# Substitutions in a minibinder against a YbaB/EbfC family protein

The target was a YbaB/EbfC family DNA-binding protein from Nocardiaceae.

Target sequence: MNEMDRIMELAKHRTGLLQDAVDGVNALRVVVSSEGGIVTATVDGLGALVDLRVTDAITAMNSRTVAALTVATIHQAVQQSNDQRERLVSELRVALKQT

Starting binder sequence: SSGEEIETIVASDEAALDEYLEESPKLKALVKSISKDKDGNLVITFRYKSKAEKILIFAGMALFAVLVYMPGLKPAFPTSEPLDRTVKNALADN

Backbone model:
């Protein structure tokens, strides 16, 4: 195996590690429900809101309370998504050091 | 008209609210008025005639509050679609 082949194999391996991490982040989905299940938010690994569900219980609540509950629920989902994404990035960083 | 009214208050500028309502025509149709209070917050009065419209108002303004408080958050869908799905799901849950 000549020097060019060795360089190309290392580049291919590192590209594969990066792609695996990207795929892992894209597969992340976090589902968080508020107390009593009134609001449920789903966030993907890139921090995008994928789904938002509410129950009809919100019609018996103060509208500002519903808004605050929704913000808190989505914020929680985004925080958990960020935490999970950071773990994947940390694992990538470790794997790259081993090459 | 003969519907019930809801007031909601948001700490946002009117341009942001107008852009949001343009993307949410069913919600925009329920707006009676928009004004400012003494603290500079927007006060939106909605009128509704049905439970589905009430759910749309509450869910729609909750989503707007999210967009205001979390400006880096991106919906993976057009803003009108999550409101329609949210109302449908809430009415389906007994």
């Amino acid at each position: 195996m000549n020097e060019m082949d060795r360089i190309m194999e290392l580049a291919k391996h590192r590209t594969g590690l990066l792609q695996d991490a990207v795929d892992g982040v894209n597969a992340l989905r976090v589902v968080v429900s508020s107390e009593g299940g009134i609001v449920t938010a789903t966030v993907d690994g890139l921090g995008a809101l994928v789904d938002l569900r509410v129950t009809d219980a919100i019609t018996a609540m103060n509208s500002r309370t519903v808004a605050a509950l929704t913000v808190a629920t989505i914020h929680q989902a985004v925080q958990q998504s960020n935490d999970q994404r950071e773990r994947l990035v940390s694992e990538l960083r470790v794997a790259l050091k081993q090459t | 008209s003969s519907g019930e009214e809801i007031e909601t208050i948001v700490a946002s500028d009117e341009a942001a609210l107008d852009e949001y309502l343009e993307e949410s025509p069913k919600l925009k149709a329920l707006v009676k008025s928009i004004s400012k209070d003494k603290d500079g917050n927007l006060v939106i009065t909605f009128r509704y005639k049905s439970k589905a419209e009430k759910i749309l108002i509450f869910a729609g303004m909750a989503l707007f509050a999210v967009l205001v408080y979390m400006p880096g958050l991106k919906p993976a869908f057009p803003t009108s679609e999550p409101l329609d799905r949210t109302v449908k799901n809430a009415l389906a849950d007994n």

All structures and binding outcomes described here were predicted in silico, and none was measured.

## 1. T86→K

With T86→K included, the binder was predicted to underperform the starting design, which remained the incumbent. In binder helix 4, T86 had hydrogen-bonded to the backbone of target L52 and rested against target V54. The lysine variant could not be placed reliably on the target, so its contacts were unknown. A short hydroxyl-bearing side chain probably suited this close approach to a target strand better than a long, charged one.

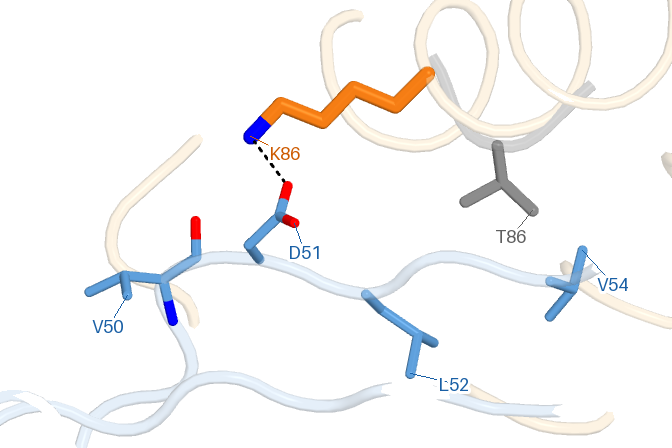
T86→K beside target V50, D51, L52 and V54, with the old side chain in gray, the new one in orange and target residues in blue. Only one of the repeated predictions is pictured each time, with dashes for its possible hydrogen bonds; the text follows the consensus of the predictions, so the two can differ.

## 2. F58→L

Compared with the incumbent, F58→L was predicted to enhance affinity greatly, and it was carried forward. In binder helix 3, F58 had lain against target I58, T59, S63 and V66. Leucine kept all of these neighbours except T59. Since the gain came without a new contact, a likely explanation was fit: a smaller aliphatic side chain may have settled against target I58 and V66 more easily than a rigid ring.

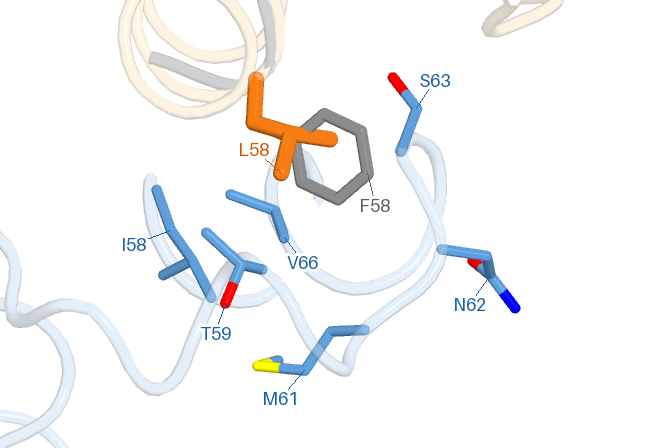
F58→L with target I58, T59, S63 and V66.

## 3. V66→A

Under the V66→A variant, the modelled interaction was favoured, and the substitution joined the incumbent. Valine in binder helix 3 had pressed against target T70, V71 and I74, whereas alanine only grazed V71 and I74. Elsewhere, binder E7 gained a backbone hydrogen bond to target S63, binder K51 reached target T59 and binder L63 met target L52, although binder L73 left target L49. Removing bulk may have let the whole helix seat more comfortably.

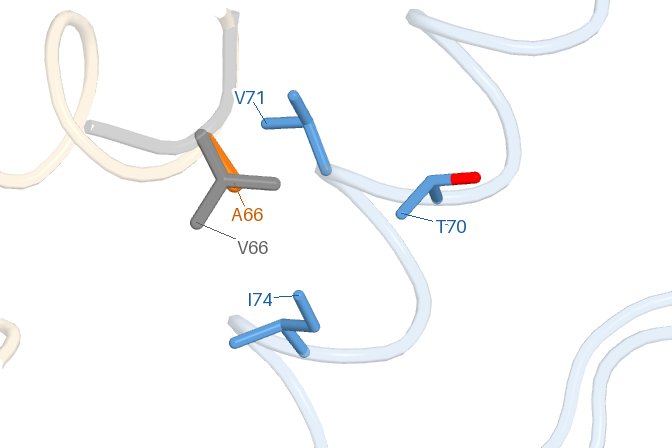
V66→A facing target T70, V71 and I74.

## 4. F77→P

With F77→P in place, predicted binding tracked the incumbent closely, and the substitution was not kept. F77, in a binder loop, had covered target L49 and V50, while proline made no lasting contact. Packing of binder L63 on target L52 and of binder T86 on target R53 also lapsed. Although the ring was chemically suited to its hydrophobic neighbours, it appeared to contribute little.

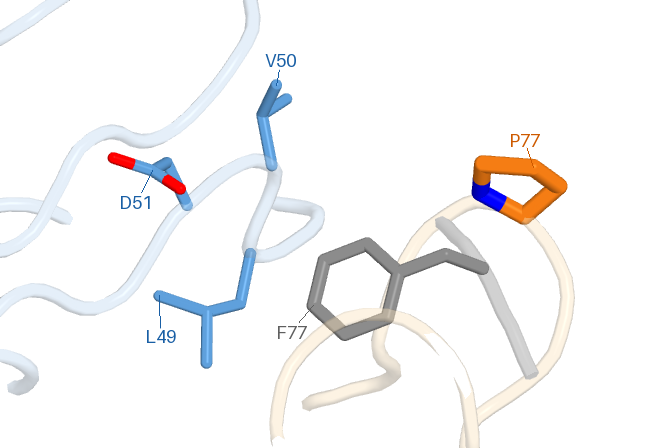
F77→P near target L49, V50 and D51.

## 5. A66→F

Relative to the incumbent, A66→F was predicted to reduce affinity sharply, so alanine stayed. Phenylalanine packed against target I74, which alanine had only brushed. Binder L73 gained target V78, but the hydrogen bond from binder E7 to target S63 disappeared, as did the contacts of binder L63 with target L52 and binder M70 with target I74. The E7 and L63 contacts had arrived when valine was shortened, which suggested that bulk here kept helix 3 from seating well.

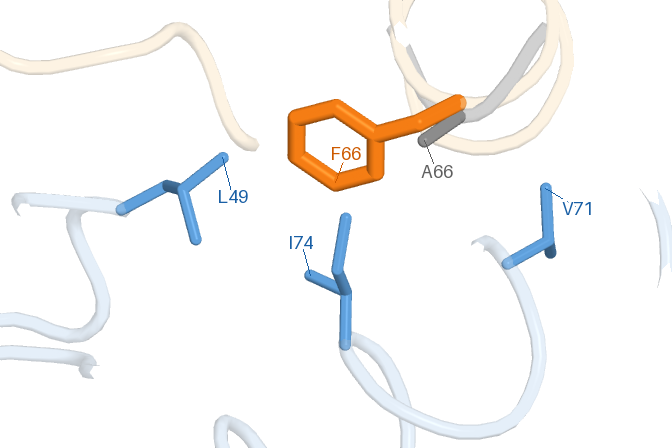
A66→F with target L49, V71 and I74.

## 6. N94→A

Under the N94→A variant, the computed interaction was essentially unaffected, and the incumbent stood. N94, the binder's C-terminal residue, had hydrogen-bonded to target D56, and alanine simply rested against the same residue. Hydrogen bonds at mobile chain ends often add little because water competes for both partners, which may explain why this one was dispensable.

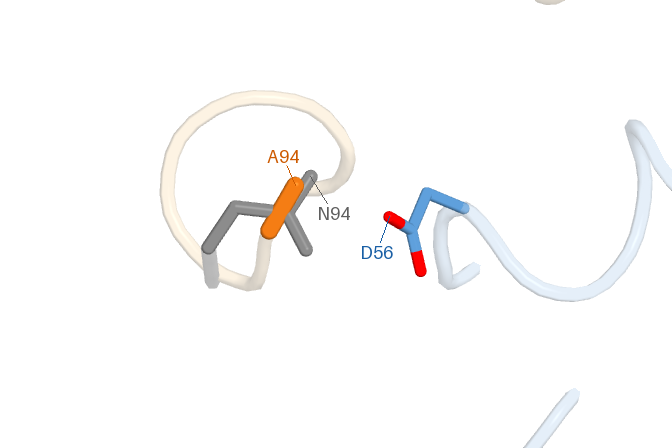
N94→A next to target D56.

## 7. F77→V

A binder carrying F77→V was expected to bind about as well as the incumbent, and it was set aside. Valine did not maintain the loop's hold on target L49 and V50. Binder K51 also parted from target T59, and binder L63 from target L52. As with proline, the ring's packing was lost at no evident cost.

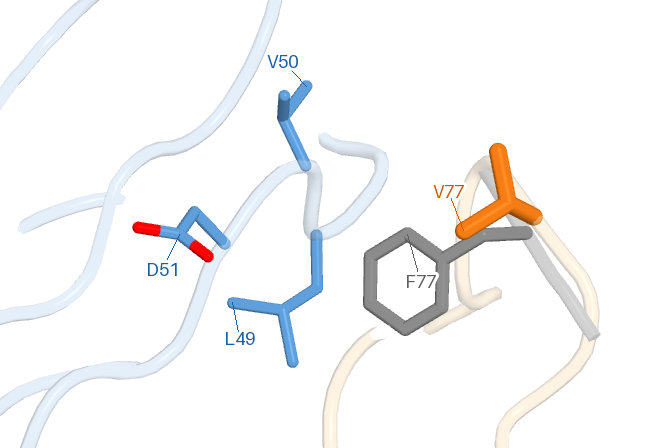
F77→V alongside target L49, V50 and D51.

## 8. F77→K

Compared with the incumbent, F77→K was predicted to preserve affinity, and phenylalanine was retained. Lysine gave up the packing on target L49 and V50 and found no stable partner, even with the acidic target D51 in the vicinity. Binder K51 again lost target T59. The similar results for cyclic, branched and charged replacements implied that this side chain did little to carry the interface.

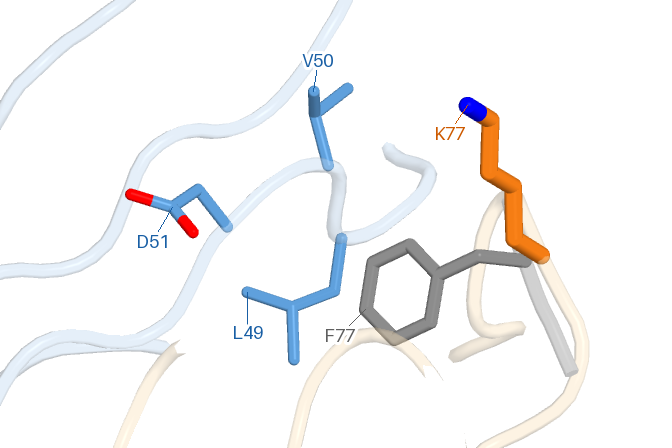
F77→K with target L49, V50 and D51.

## 9. P82→I

Under the P82→I variant, interaction with the target was predicted to be favoured, and this design became the incumbent. Proline in binder helix 4 had made only glancing contact with target L52. Isoleucine extended that light contact to target L49 and V50. Meanwhile, binder K51, I55 and L63 lost their packing on target T59, D56 and L52, respectively. The contacts alone did not explain the gain, though broader hydrophobic cover or a less constrained backbone may have helped.

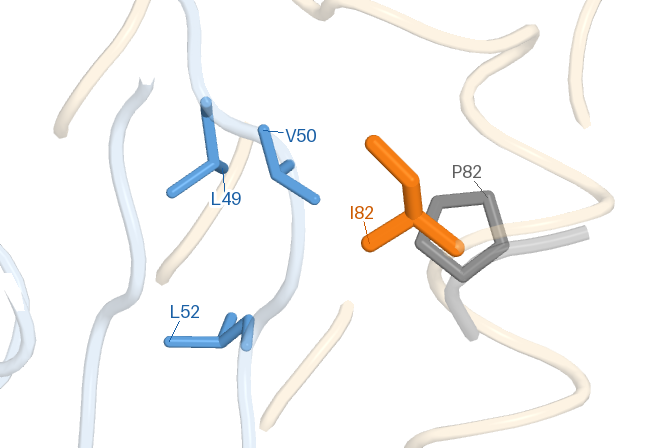
P82→I facing target L49, V50 and L52.

## 10. A76→K

With A76→K included, modelled binding stayed level with the incumbent, so alanine was kept. Both residues in this binder loop touched target V50 and formed a backbone-to-backbone hydrogen bond with target L49. Lysine added a salt bridge to target D44 but also brought its positive charge near target R29. The attraction and repulsion may have roughly cancelled.

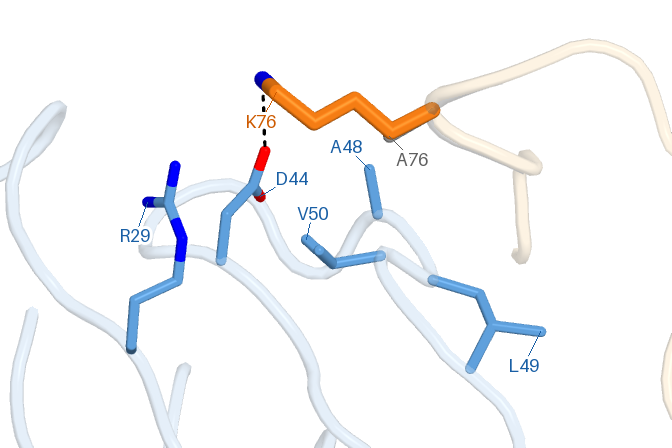
A76→K among target R29, D44, L49 and V50.

## 11. L73→F

Set against the incumbent, L73→F was predicted to leave affinity about the same, and it was not adopted. Leucine in the binder loop had contacted target I74, and the ring reached target L49 and V78 as well. Binder M70 gained target V78, and binder K74 and A76 gained target A48, while binder Y69 lost target V71. This hydrophobic patch apparently had room for a ring, but the wider packing brought no net benefit.

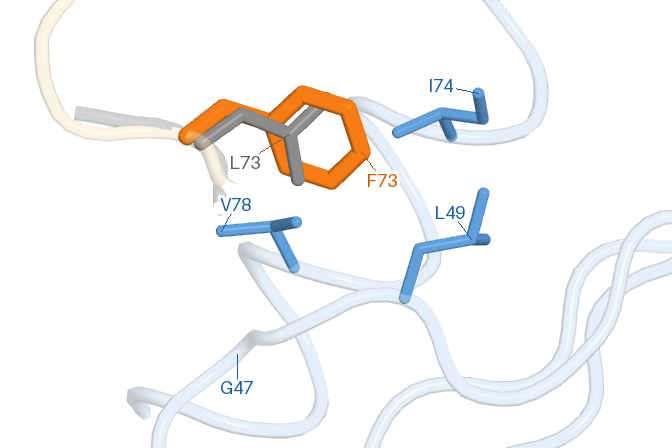
L73→F with target G47, L49, I74 and V78.

## 12. I55→F

In the I55→F variant, the computed interaction was little changed, and isoleucine remained. I55 in binder helix 3 had leaned on target T59, whereas phenylalanine spread across target V54, T55, D56, I58 and T59. Binder M70 picked up target V78, but binder K51 no longer packed against target D56, nor binder A90 against target V54. The ring may have largely taken over surface that other binder residues had already covered.

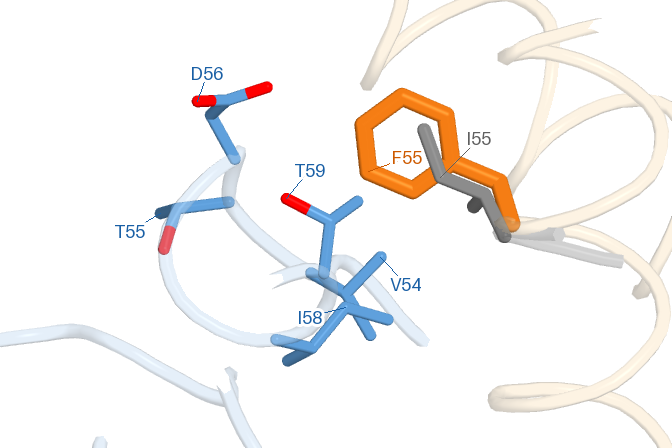
I55→F beside target V54, T55, D56, I58 and T59.

## 13. A76→I

With A76→I present, the binder was predicted to match the incumbent closely, and the substitution was dropped. Isoleucine kept the backbone hydrogen bond to target L49 and widened the packing from target V50 to A48 and L49. Binder A90 gained target T55, while binder F77 lost target V50. Alanine, lysine and isoleucine all preserved the backbone bond and fared alike, suggesting that the main chain mattered more here than the side chain.

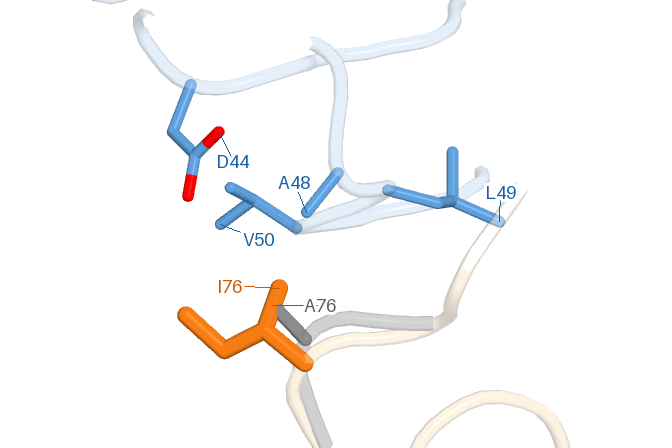
A76→I near target D44, A48, L49 and V50.

## 14. A65→G

Compared with the incumbent, A65→G was expected to preserve affinity, and alanine was left in place. A65 in binder helix 3 had skimmed target A67 and V71, and glycine retained only a faint contact with V71. Glycine generally destabilizes helices, but no penalty was apparent, and the lost methyl group seemed peripheral to the interface.

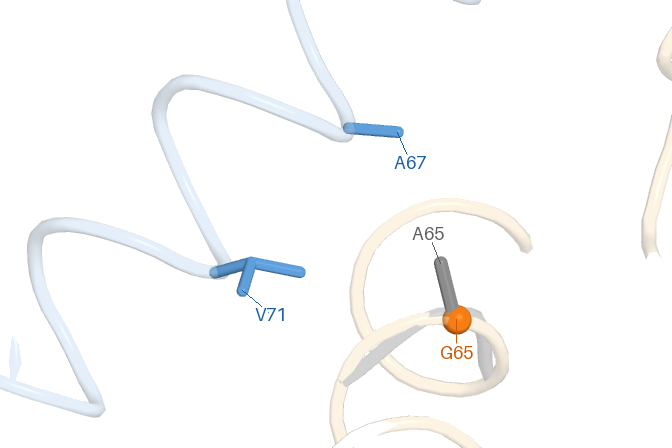
A65→G opposite target A67 and V71.

## 15. L58→V

Under the L58→V variant, the modelled interaction was practically unaffected, and leucine stayed. Valine in binder helix 3 still met target I58 and V66 but no longer reached target S63. Thus both aliphatic residues served where phenylalanine had fared much worse than leucine. The position appeared to need modest hydrophobic bulk, with its contact to S63 being optional.

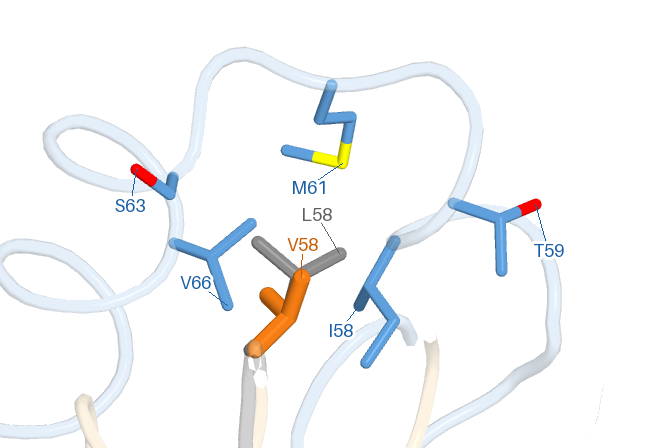
L58→V with target I58, T59, S63 and V66.

## 16. K54→L

With K54→L included, predicted binding remained close to that of the incumbent, which was retained. Lysine in binder helix 3 had lain along target T59 and hydrogen-bonded to its backbone. Leucine kept the packing but had no side-chain donor for that bond. Binder I55 regained target D56, and binder L58 lost target V66. The hydrogen bond was probably either minor or offset by the repacking.

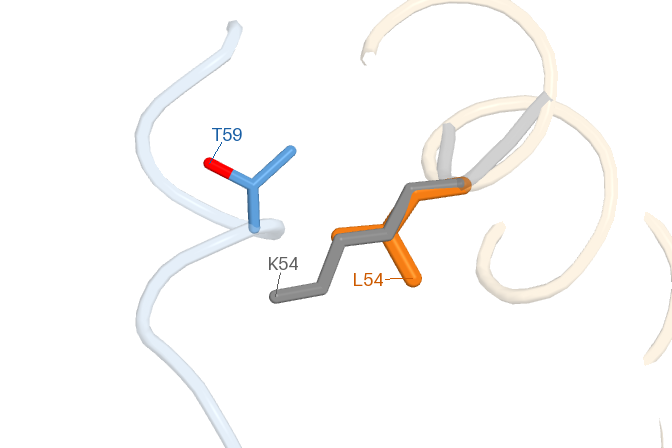
K54→L next to target T59.

## 17. I55→L

Relative to the incumbent, I55→L was predicted to maintain affinity, and it was not carried forward. Leucine in binder helix 3 kept the contact with target T59 and added target I58. As with phenylalanine, reaching more of the target brought no advantage, so isoleucine seemed to supply as much hydrophobic surface as was useful here.

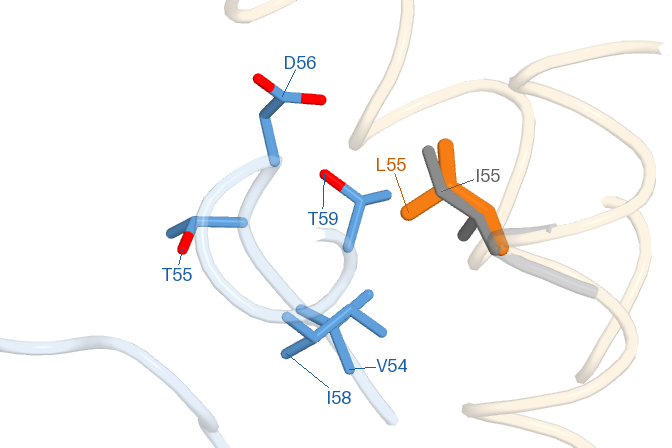
I55→L alongside target V54, T55, D56, I58 and T59.

## 18. R85→K

Under the R85→K variant, the computed interaction was much the same, and arginine was kept. R85 in binder helix 4 had formed a salt bridge with target D51 and a hydrogen bond to the backbone of target V50. Lysine lost that hydrogen bond but lay against D51 and preserved the salt bridge. Either cation appeared sufficient, although no neutral residue was tried to test the need for charge.

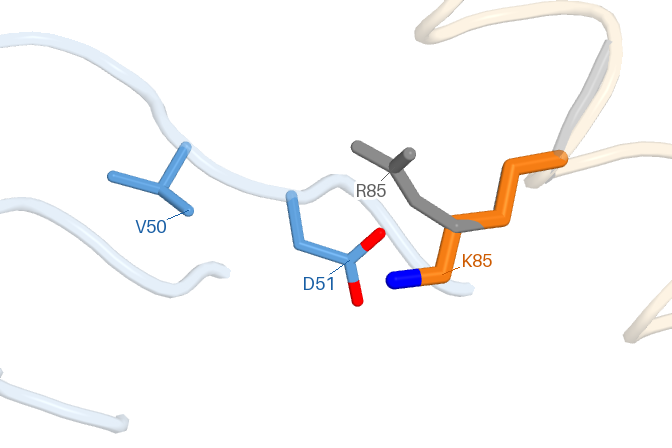
R85→K facing target V50 and D51.

## The best design and the target's preferences

The best design combined F58→L, V66→A and P82→I. It was predicted to bind far better than the starting design, and its interface was modelled with confidence.

Final binder sequence: SSGEEIETIVASDEAALDEYLEESPKLKALVKSISKDKDGNLVITFRYKSKAEKILILAGMALFAALVYMPGLKPAFPTSEILDRTVKNALADN

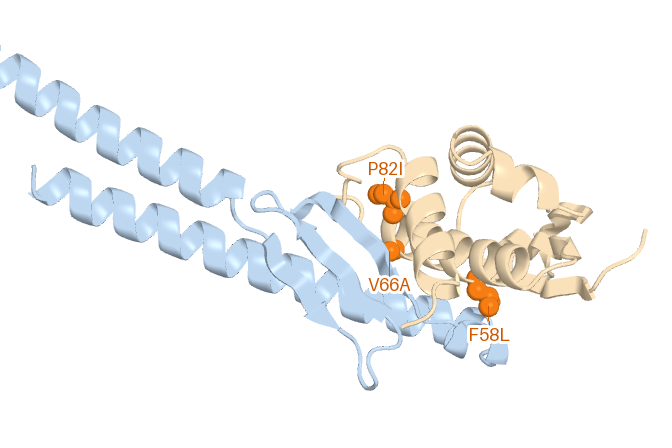
The whole final complex, with the target in pale blue, the binder in pale orange and the side chains from F58→L, V66→A and P82→I as orange spheres.

The predictions favoured a binder whose helix 3 met the target's helices with compact side chains: leucine or valine at position 58, against target I58 and V66, and alanine at position 66, opposite target V71 and I74. Binder A62, Y69 and M70 completed this largely hydrophobic face but were not varied. Along the target strand from L49 to V54, the preferred design had backbone hydrogen bonds from binder K74 and A76, isoleucine at position 82, a cation at position 85 paired with target D51, and threonine at position 86 bonded to the backbone of target L52.

Binder positions 54, 55, 65, 73, 76, 77 and 94 tolerated the substitutions tried, and extra contacts there did not improve predicted binding. The choices that the predictions disfavoured were phenylalanine at position 58, valine or phenylalanine at position 66, proline at position 82 and lysine at position 86.